Reshaping an antibody interface against a TNase-like domain

The starting design was an antibody Fv modelled against the TNase-like domain-containing protein of Sphingosinicella microcystinivorans. Its VH loops lay across a largely helical surface, with VL alongside at the edge. All the structures and binding effects described here came from computation, and none was measured.

Target sequence: MFAAALILSCIAPSVHDGDSLRCQGERVRLVGIDAPEMADSPRCKDGRRARSDCHEGRAVTSRDLLRSLTRGEVRCTVTGRDTYGRVLARCVSDGVDLNKAMLRAGMARRYR

Starting design: VH: DVQLQESGPSLVKPSQTLSLTCSVTGDDIEYMVGSWIRKFPGNRLEYMGYVYVRGITNYNPSLKSRISITRDTSKNQYYLDLNSVTTEDTATYYCANIFMDYWGQGTLVTVSA VL: DIVLTQSPATLSVTPGNSVSLSCRASQSVSNDLHWYQQKSHESPRLLIKAANERVSGIPSRFSGSGSGTDFTLSINSVETEDFGMYFCQQWYSGPATFGGGTKLEIK

Computed backbone of the complex, before any changes:
């Protein structure tokens, strides 16, 4: 029986975009935020480059900023899973709340 | 809501360091990104770089050897230091957020002997 | 660095007429092209992001189009408050860069 206190911990996780990382083999999404989409995202492959959600330059900047924050240990408190099978979590690295940091930097927007 | 205001000397001599402050009101800068941009005479704009949480920086390669962007969260301020200035550094200097959605008022710095 | 070339350098227009401002990139910037307005004695103001997305609070007479290397800012029925400088900006690759600007002036 696994309660809401499930914690994933990893060192220098791989980061694909500004709201996603891989930790302990799990795809982790930073809960409550939505970063710009990478060009290789399924949502963007159909030629939808005019949308701000599919903004390659800002997606790369957002991803690189999250990578800069996660070079050390990352601890993710799991809150659930989304419809794509990703773990929903709030994550911390070096005392920095990653969800808040990405939102406040303008690298992601609130998502319900 | 968030407001930025640049301050510093309006005149700097060649070879000196240009030092500017960006004061932020309306929110705290702990997790914000602070950018610097300058506008030369003749309306050319140049993105200079940014500073972020834990002192993470990104600088325009053209300025990398001369630029330092820092912050002090207790004072809610960003700082720009540009070393070894010449008359070609005469410009209006602005601070802004990372994607330049909002800007400070700008401050004119003249580099003259 | 990606070079953004704006034309014309100066555009004289009588209020009520429509205009188009051009921005051309030295290589593709996808949709990472943004438009700023700067009036005398003011800081730049973001009008259009991601080629065609009008920022909240910007009048509907402003619109953007294009992708890749060729971009256009259109102003339908120019008003007296619209006179000033207009800049395009990219951050697709390398450092962020700006165009040289188009001055929109009365006449």
């Amino acid at each position: 029986m696994f309660a809401a206190a499930l914690i994933l911990s990893c060192i220098a996780p791989s980061v694909h975009d500004g709201d996603s990382l891989r930790c302990q083999g799990e795809r982790v999404r930073l809960v409550g935020i939505d970063a710009p989409e990478m060009a290789d995202s399924p949502r963007c492959k159909d030629g939808r480059r005019a949308r701000s959600d599919c903004h390659e330059g800002r997606a790369v900047t957002s991803r690189d900023l999250l990578r800069s924050l996660t070079r050390g240990e990352v601890r993710c408190t799991v809150t659930g899973r989304d419809t794509y099978g990703r773990v929903l979590a709030r994550c911390v690295s070096d005392g920095v709340d990653l969800n808040k940091a990405m939102l406040r930097a303008g690298m992601a927007r609130r998502y319900r | 809501d968030v407001q930025l205001q640049e301050s510093g000397p309006s005149l700097v001599k060649p070879s000196q360091t240009l030092s500017l402050t960006c004061s932020v009101t309306g929110d705290d800068i702990e997790y914000m990104v602070g950018s610097w941009i300058r506008k030369f005479p003749g309306n050319r704009l140049e993105y200079m770089g940014y500073v972020y949480v834990r002192g993470i920086t990104n600088y325009n390669p053209s300025l990398k050897s001369r630029i330092s962007i820092t912050r002090d969260t207790s004072k809610n301020q960003y700082y720009l230091d540009l070393n070894s200035v010449t008359t070609e550094d005469t410009a209006t200097y602005y601070c802004a957020n990372i994607f330049m959605d909002y800007w400070g008022q700008g401050t004119l710095v003249t580099v003259s002997a | 660095d990606i070079v953004l070339t704006q034309s014309p350098a100066t555009l004289s227009v009588t209020p009520g007429n429509s205009v188009s401002l051009s921005c051309r990139a030295s290589q593709s910037v996808s949709n990472d092209l943004h438009w700023y307005q700067q009036k005398s004695h003011e800081s730049p103001r973001l009008l259009i992001k991601a080629a065609n997305e009008r920022v909240s609070g910007i009048p509907s007479r402003f619109s953007g189009s294009g992708s890749g290397t060729d971009f256009t800012l259109s102003i339908n029925s120019v008003e007296t408050e619209d006179f000033g400088m207009y800049f395009c900006q990219q951050w697709y690759s390398g450092p962020a860069t700006f165009g040289g600007g188009t001055k929109l002036e009365i006449k």

Residues are numbered sequentially along each chain. VH Tyr31, Val33, Tyr50, Tyr52 and Ile98 covered a mostly nonpolar target patch that included Leu65, Leu69, Ala101, Ala105 and Met107. At its rim, VH Asp27 paired with target Arg104, and VH Arg54 with target Asp94. VH Phe99 reached target Arg58, while VL met the target from Cys54 to Glu56. Each design was compared with the best so far, called the reference.

The first design combined VH Tyr50Phe, VH Arg54Ile and VL Ser30Asn, and was predicted to be severely damaging. No reliable pose emerged. Tyr50 had rested on target Leu65, and Ser30 had only grazed target Glu56. Arg54 had held the Asp94 salt bridge and hydrogen bonds to the target backbone at Ser68 and Leu69. Isoleucine can provide neither, which makes that swap a plausible but unproven culprit.

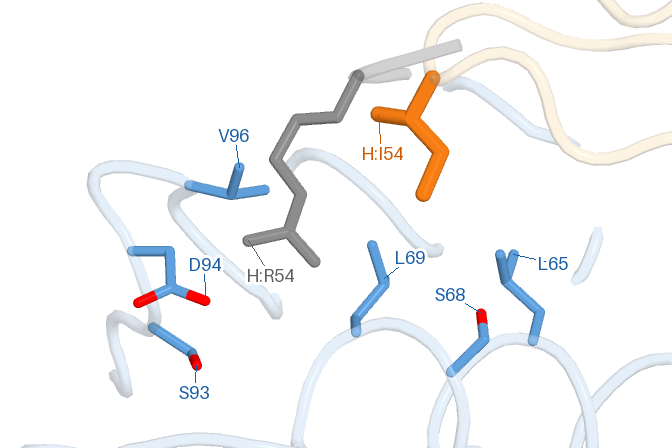
VH Arg54Ile near target Ser68, Leu69 and Asp94, with the old side chain gray, the new one orange and target residues blue. Each close-up shows one of several predicted models, with close polar atoms joined by dashes; the text goes by what most predictions agree on, which may be fewer bonds.

With VL Asp32Phe, the modelled interface deteriorated sharply. The CDR-L1 aspartate had sat just within reach of target His55, Gly57 and Arg58. The variant could not be placed with confidence, but a bulky ring may fit poorly in this polar corner.

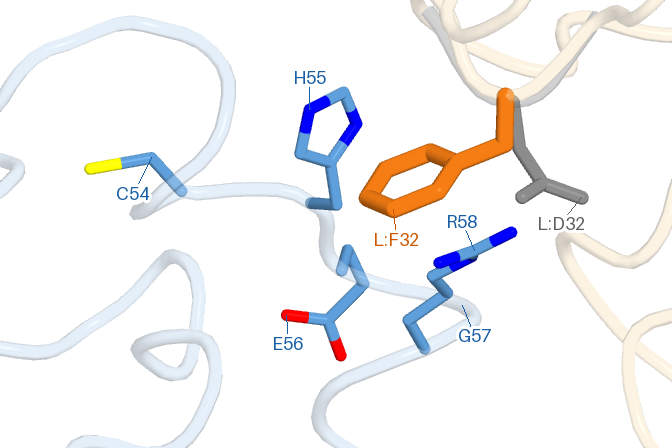
VL Asp32Phe beside target His55, Gly57 and Arg58.

VH Arg54Tyr, on its own, was predicted to do great damage. Tyrosine can pack and donate a hydrogen bond, but has no positive charge to offer target Asp94. The pose became uncertain, suggesting that packing against target Leu69 and Val96 was only part of the arginine's job.

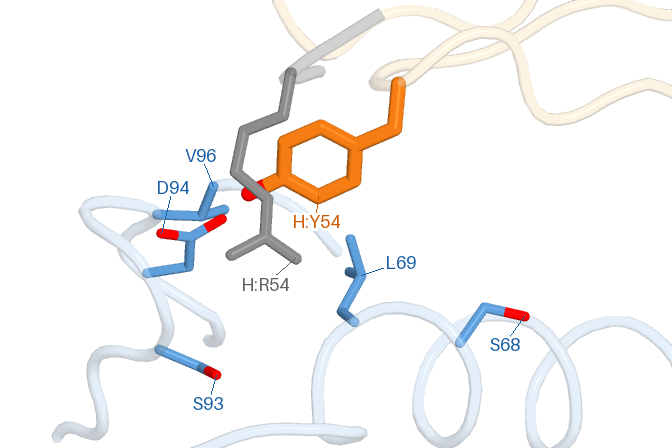
VH Arg54Tyr among target Leu69, Asp94 and Val96.

Pairing VH Tyr52Thr with VL Tyr92Asn left the modelled interface far worse, with no dependable pose. Tyr52, in CDR-H2, had lain against target Leu65, Leu69 and Ala105 and hydrogen-bonded to the Ala101 backbone. Tyr92 had packed against target Glu56 and hydrogen-bonded to it. Both replacements were shorter, so lost reach at either site could have been responsible.

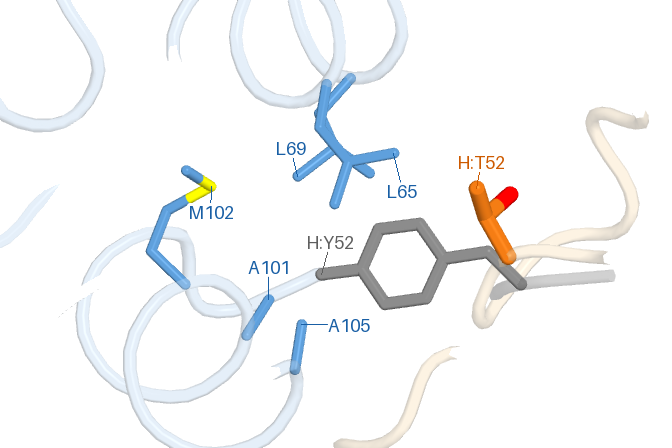
VH Tyr52Thr, laid onto the earlier pose, near target Leu65, Leu69 and Ala105.

Next came VH Tyr50Glu, Arg54Gly and Phe99Leu, a set predicted to be highly damaging. It put a charge where a ring had met target Leu65, removed the partner of target Asp94, and shrank the CDR-H3 residue that had touched target Arg58, Thr61 and Met107. No convincing complex remained to separate these effects.

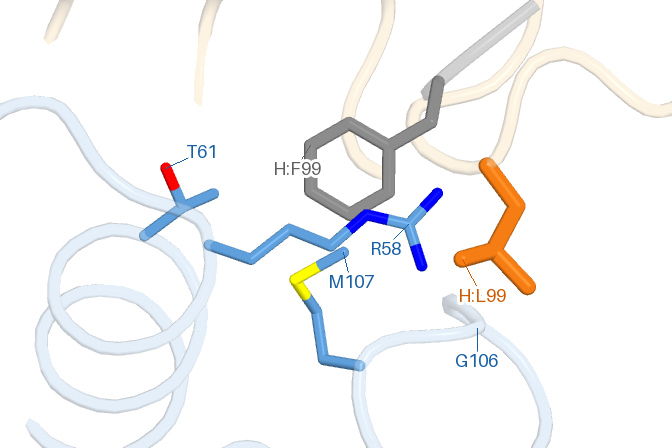
VH Phe99Leu near target Arg58, Thr61 and Met107.

VH Tyr31Trp, Tyr52Trp and Ile98Asp together caused a steep deterioration in the modelled interface, and its geometry was left unresolved. Tyr31 had fitted against target Val96, Lys100, Ala101 and Arg104, and Ile98 against Met107. The larger rings may have crowded the helix, or aspartate may have been a poor neighbour for methionine.

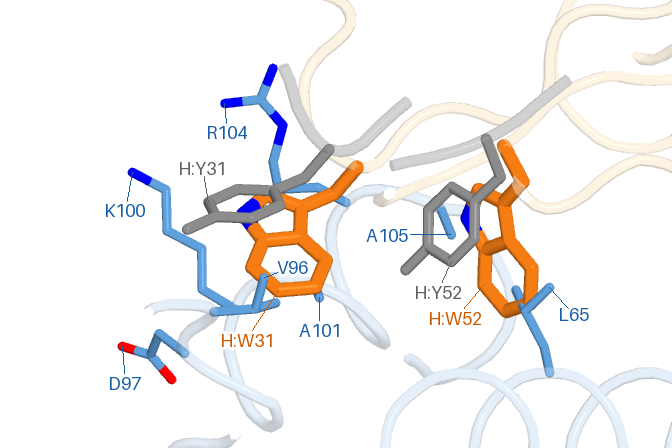
VH Tyr31Trp and Tyr52Trp, laid onto the earlier pose, near target Leu65, Lys100, Ala101 and Arg104.

The prediction for VH Tyr52Lys with VL Glu53Lys was also heavily unfavourable, and no pose could be trusted. One lysine replaced the ring on the target's leucines. The other reversed a charge at the fringe of target Arg51, where repulsion was possible.

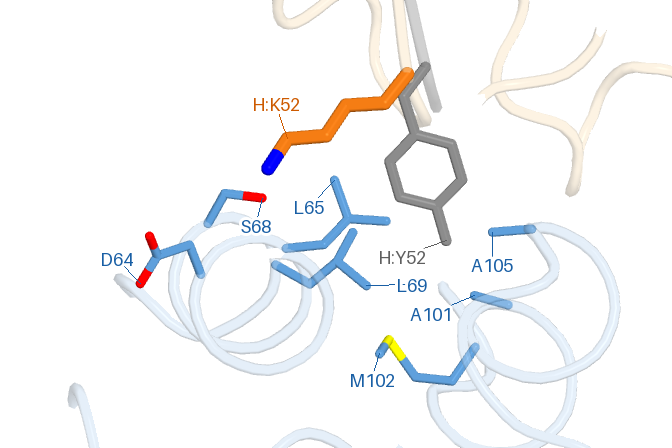
VH Tyr52Lys, laid onto the earlier pose, near target Leu65, Leu69 and Ala101.

When VH Val33Ile, Tyr50Leu and Tyr52His were combined, the modelled interface deteriorated badly. The original side chains had jointly covered target Leu65, Leu69 and Ala105. Changing all their shapes may have spoiled that fit, though the model offered no firm arrangement to inspect.

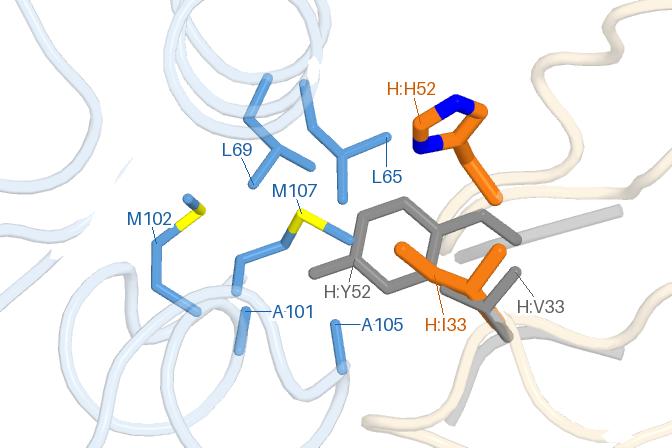
VH Tyr52His and Val33Ile, laid onto the earlier pose, near target Leu65, Ala105 and Met107.

In CDR-H1, VH Asp28Asn with Tyr31Arg was predicted to be damaging, though less drastically. Asp28 had made a backbone hydrogen bond to target Arg104, and Tyr31 had leaned on Lys100 and Arg104. The binding mode was uncertain, but removing a negative charge and adding a positive one probably suited this basic patch poorly.

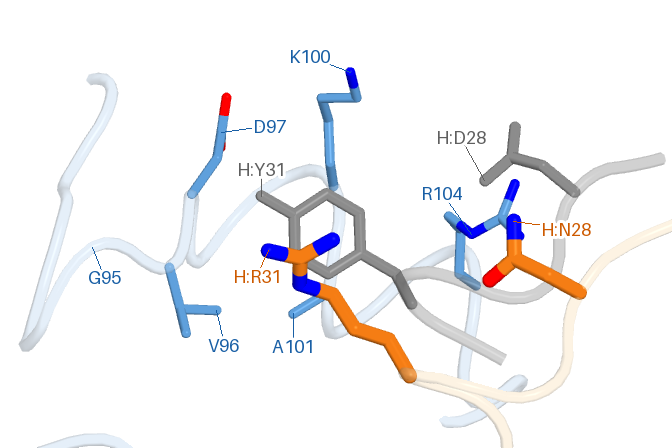
VH Tyr31Arg and Asp28Asn near target Lys100, Ala101 and Arg104.

VL Trp91Asp was predicted to be advantageous. The CDR-L3 tryptophan had hardly reached target Gly57, whereas aspartate packed against Arg58 and formed a salt bridge with it. VL His34 gained a hydrogen bond to the same arginine, and VL Asp32 one to the Gly57 backbone, while VH Phe99 lost touch with target Thr61. Giving Arg58 a complementary charge apparently outweighed that loss. This design became the reference.

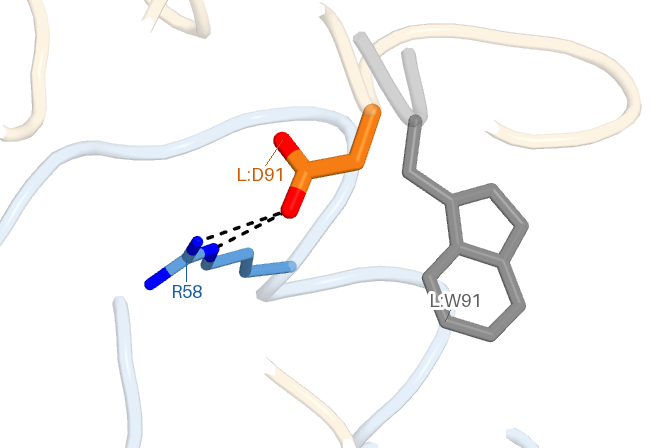
VL Trp91Asp beside target Arg58.

On that background, VH Tyr52Asp with VL Asn31His made the modelled interface much worse and left no credible pose. The swaps removed the ring spanning target Leu65, Leu69 and Ala105, and the asparagine that had hydrogen-bonded to the target backbone at Cys54.

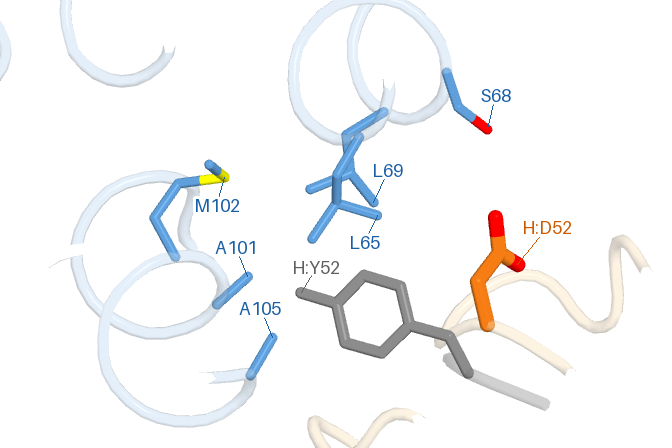
VH Tyr52Asp near target Leu65, Ser68 and Ala105.

VH Tyr52Asp alone was likewise predicted to be very damaging, again without a settled pose. The VL swap was therefore not needed for the decline. In this setting, a short carboxylate presumably could not replace the tyrosine's nonpolar coverage and its bond to the target Ala101 backbone.

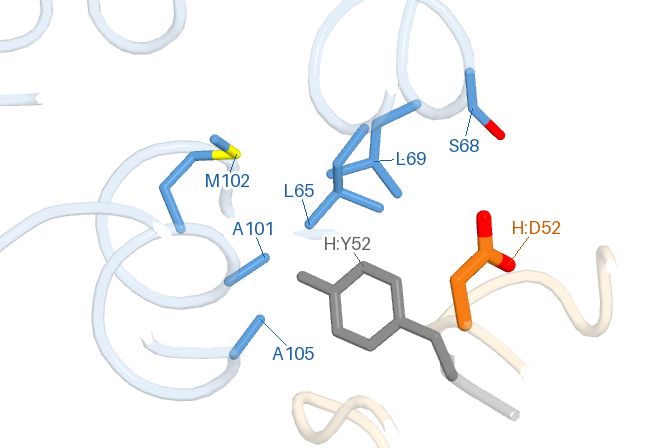
VH Tyr52Asp among target Leu65, Leu69 and Ala101.

A large deterioration of the modelled interface followed VL Asp32His. In the reference, Asp32 hydrogen-bonded to target His55 and the Gly57 backbone, but the variant had no well-defined placement. Histidine and phenylalanine had both fared badly here, suggesting a preference for a small acidic residue.

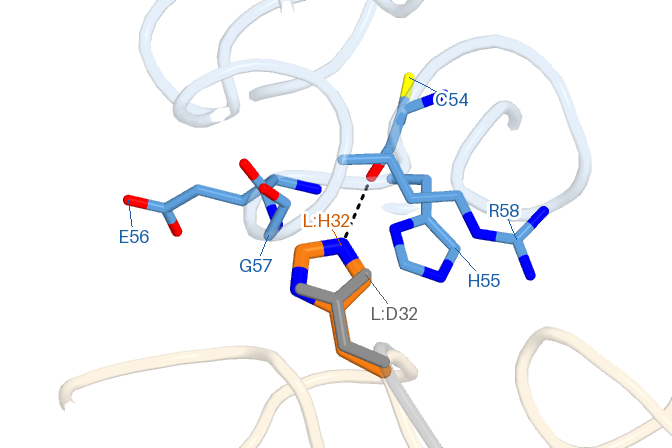
VL Asp32His beside target His55, Gly57 and Arg58.

VH Asp28Ser together with Tyr52Asp was predicted to be strongly damaging. This time a pose was available. Asp52 touched target Leu65 and hydrogen-bonded to Ser68, but gave up the tyrosine's contacts with Leu69, Ala101 and Ala105. Ser28 no longer held target Arg104, and VH Val33 left Ala105. A new bond from VL Asn31 to target His55 evidently did not compensate.

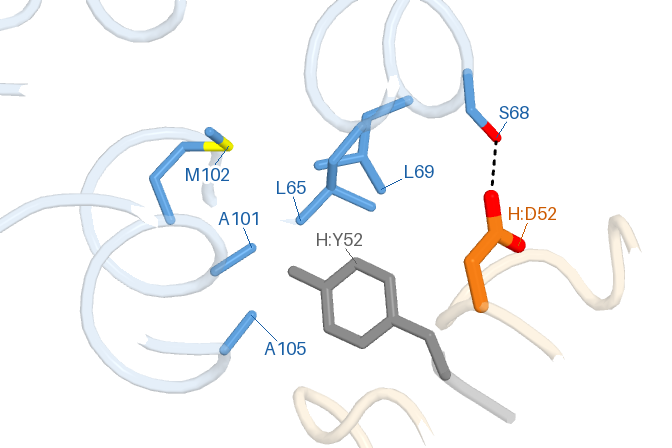
VH Tyr52Asp near target Leu65, Ser68 and Leu69.

With VH Met32Phe and Ile98Val, the modelled interface improved. Val98 kept the contact with target Met107, while Phe32 made no steady contact where methionine had brushed Arg104. VH Tyr52 gained a hydrogen bond to the target Ala105 backbone, VH Phe99 reached Gly106, and VL Asp32 packed against Gly57. Meanwhile, VH Asp27 and Asp28 lost their bonds to Arg104. The loops may have settled differently, but the contacts did not clearly explain the gain or single out either swap. Both were carried into the new reference.

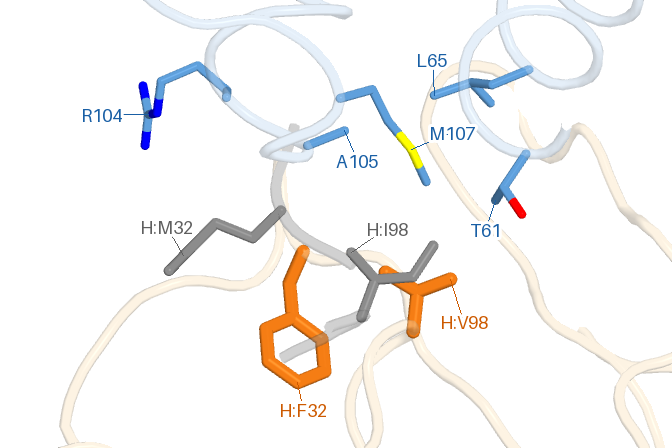
VH Ile98Val and Met32Phe near target Arg104, Ala105 and Met107.

The combination of VH Tyr52Asp, VH Val53Leu and VL Asn31His was predicted to be advantageous. The pose shifted. Asp52 again met target Leu65 and hydrogen-bonded to Ser68, while Leu53 lay on Leu65 and Leu69, where valine had touched Val96. VH Asp28 gained a salt bridge to target Arg104, and VH Val33 moved from Ala105 to Met107. His31 merely skimmed target Arg51.

Why did aspartate fare differently here? Leu53 may have taken over the nonpolar coverage once supplied by Tyr52. However, it was never tested alone, and the background now included VH Phe32 and Val98. All three swaps passed into the reference.

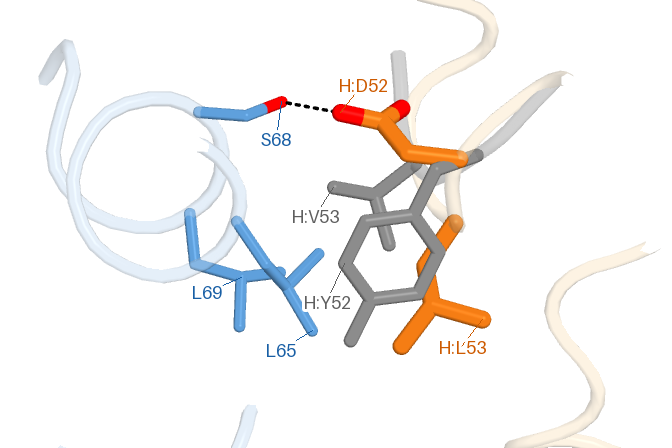
VH Tyr52Asp and Val53Leu near target Leu65, Ser68 and Leu69, with the old binder laid onto the new pose.

VH Val33Ile, Arg54Tyr and Phe99Tyr brought a pronounced deterioration in the modelled interface. Ile33 touched target Leu65 instead of Met107. Tyr54 stayed on Leu69, but traded the Asp94 salt bridge for a hydrogen bond. Tyr99 kept its packing and added a bond to the target Arg58 backbone, while VH Tyr50 and Asp52 lost contact with Thr61 and Leu65, respectively. The missing charge at VH 54 was a likely contributor, given the earlier result for Arg54Tyr alone.

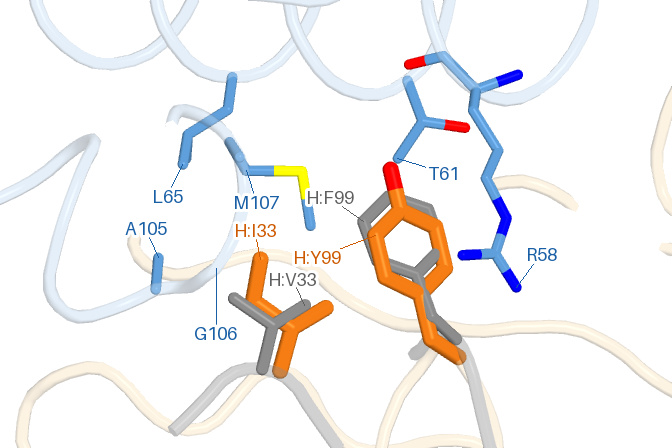
VH Phe99Tyr and Val33Ile near target Arg58, Leu65 and Met107.

VH Asp28Tyr with Phe99Leu was predicted to be very damaging. Tyr28 still packed on target Arg104, but a hydrogen bond replaced the salt bridge. Leu99 touched target Gly106 and Met107 and no longer reached Arg58 or Thr61. VH Tyr31 and Val33 also lost their hold on Ala105 and Met107, respectively. Either swap could have loosened the fit, and the reference stood.

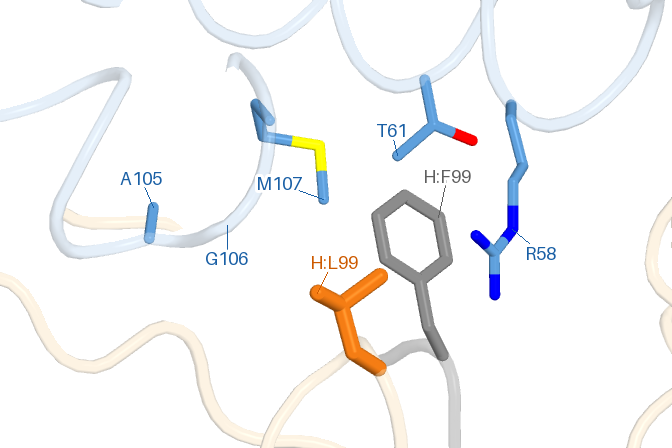
VH Phe99Leu near target Arg58, Thr61, Gly106 and Met107.

The best design overall thus carried VH Met32Phe, Tyr52Asp, Val53Leu and Ile98Val, with VL Asn31His and Trp91Asp. Its interface was modelled with confidence and predicted to be far better than the starting one.

Final design: VH: DVQLQESGPSLVKPSQTLSLTCSVTGDDIEYFVGSWIRKFPGNRLEYMGYVDLRGITNYNPSLKSRISITRDTSKNQYYLDLNSVTTEDTATYYCANVFMDYWGQGTLVTVSA VL: DIVLTQSPATLSVTPGNSVSLSCRASQSVSHDLHWYQQKSHESPRLLIKAANERVSGIPSRFSGSGSGTDFTLSINSVETEDFGMYFCQQDYSGPATFGGGTKLEIK

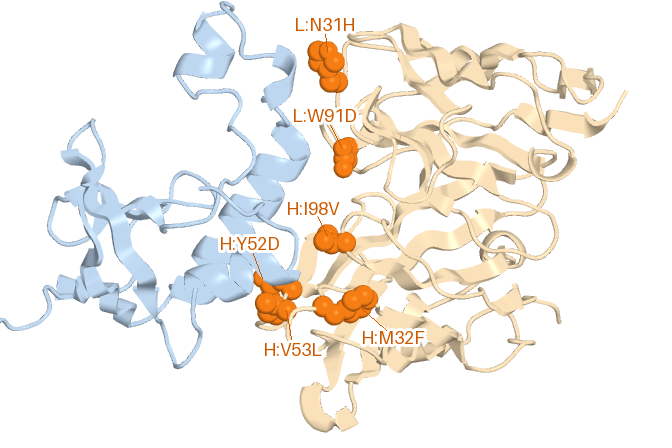
The whole final complex, with the target pale blue, the binder pale orange and side chains that differ from the start as orange spheres.

The predictions favoured a nonpolar centre bordered by matched charges. Target Arg58 was suited by an aspartate at VL 91, supported by VL His34, and target Asp94 by an arginine at VH 54. In the final pose, target Arg104 paired with VH Asp28. In the centre, the models favoured aromatic rings at VH 31 and 99, and nonpolar cover for target Leu65 and Leu69. That cover came either from VH Tyr52 or, in the shifted pose, from VH Leu53, with Asp52 bonding to target Ser68. Beside target His55, they preferred a small acidic residue at VL 32.

The predictions argued against rings at VL 32, uncharged residues at VH 54, and removing VH Tyr52 without other cover for the target's leucines. Added positive charge near target Lys100 and Arg104, and a smaller side chain at VH 99, also looked unfavourable, although those swaps were only tested in combination.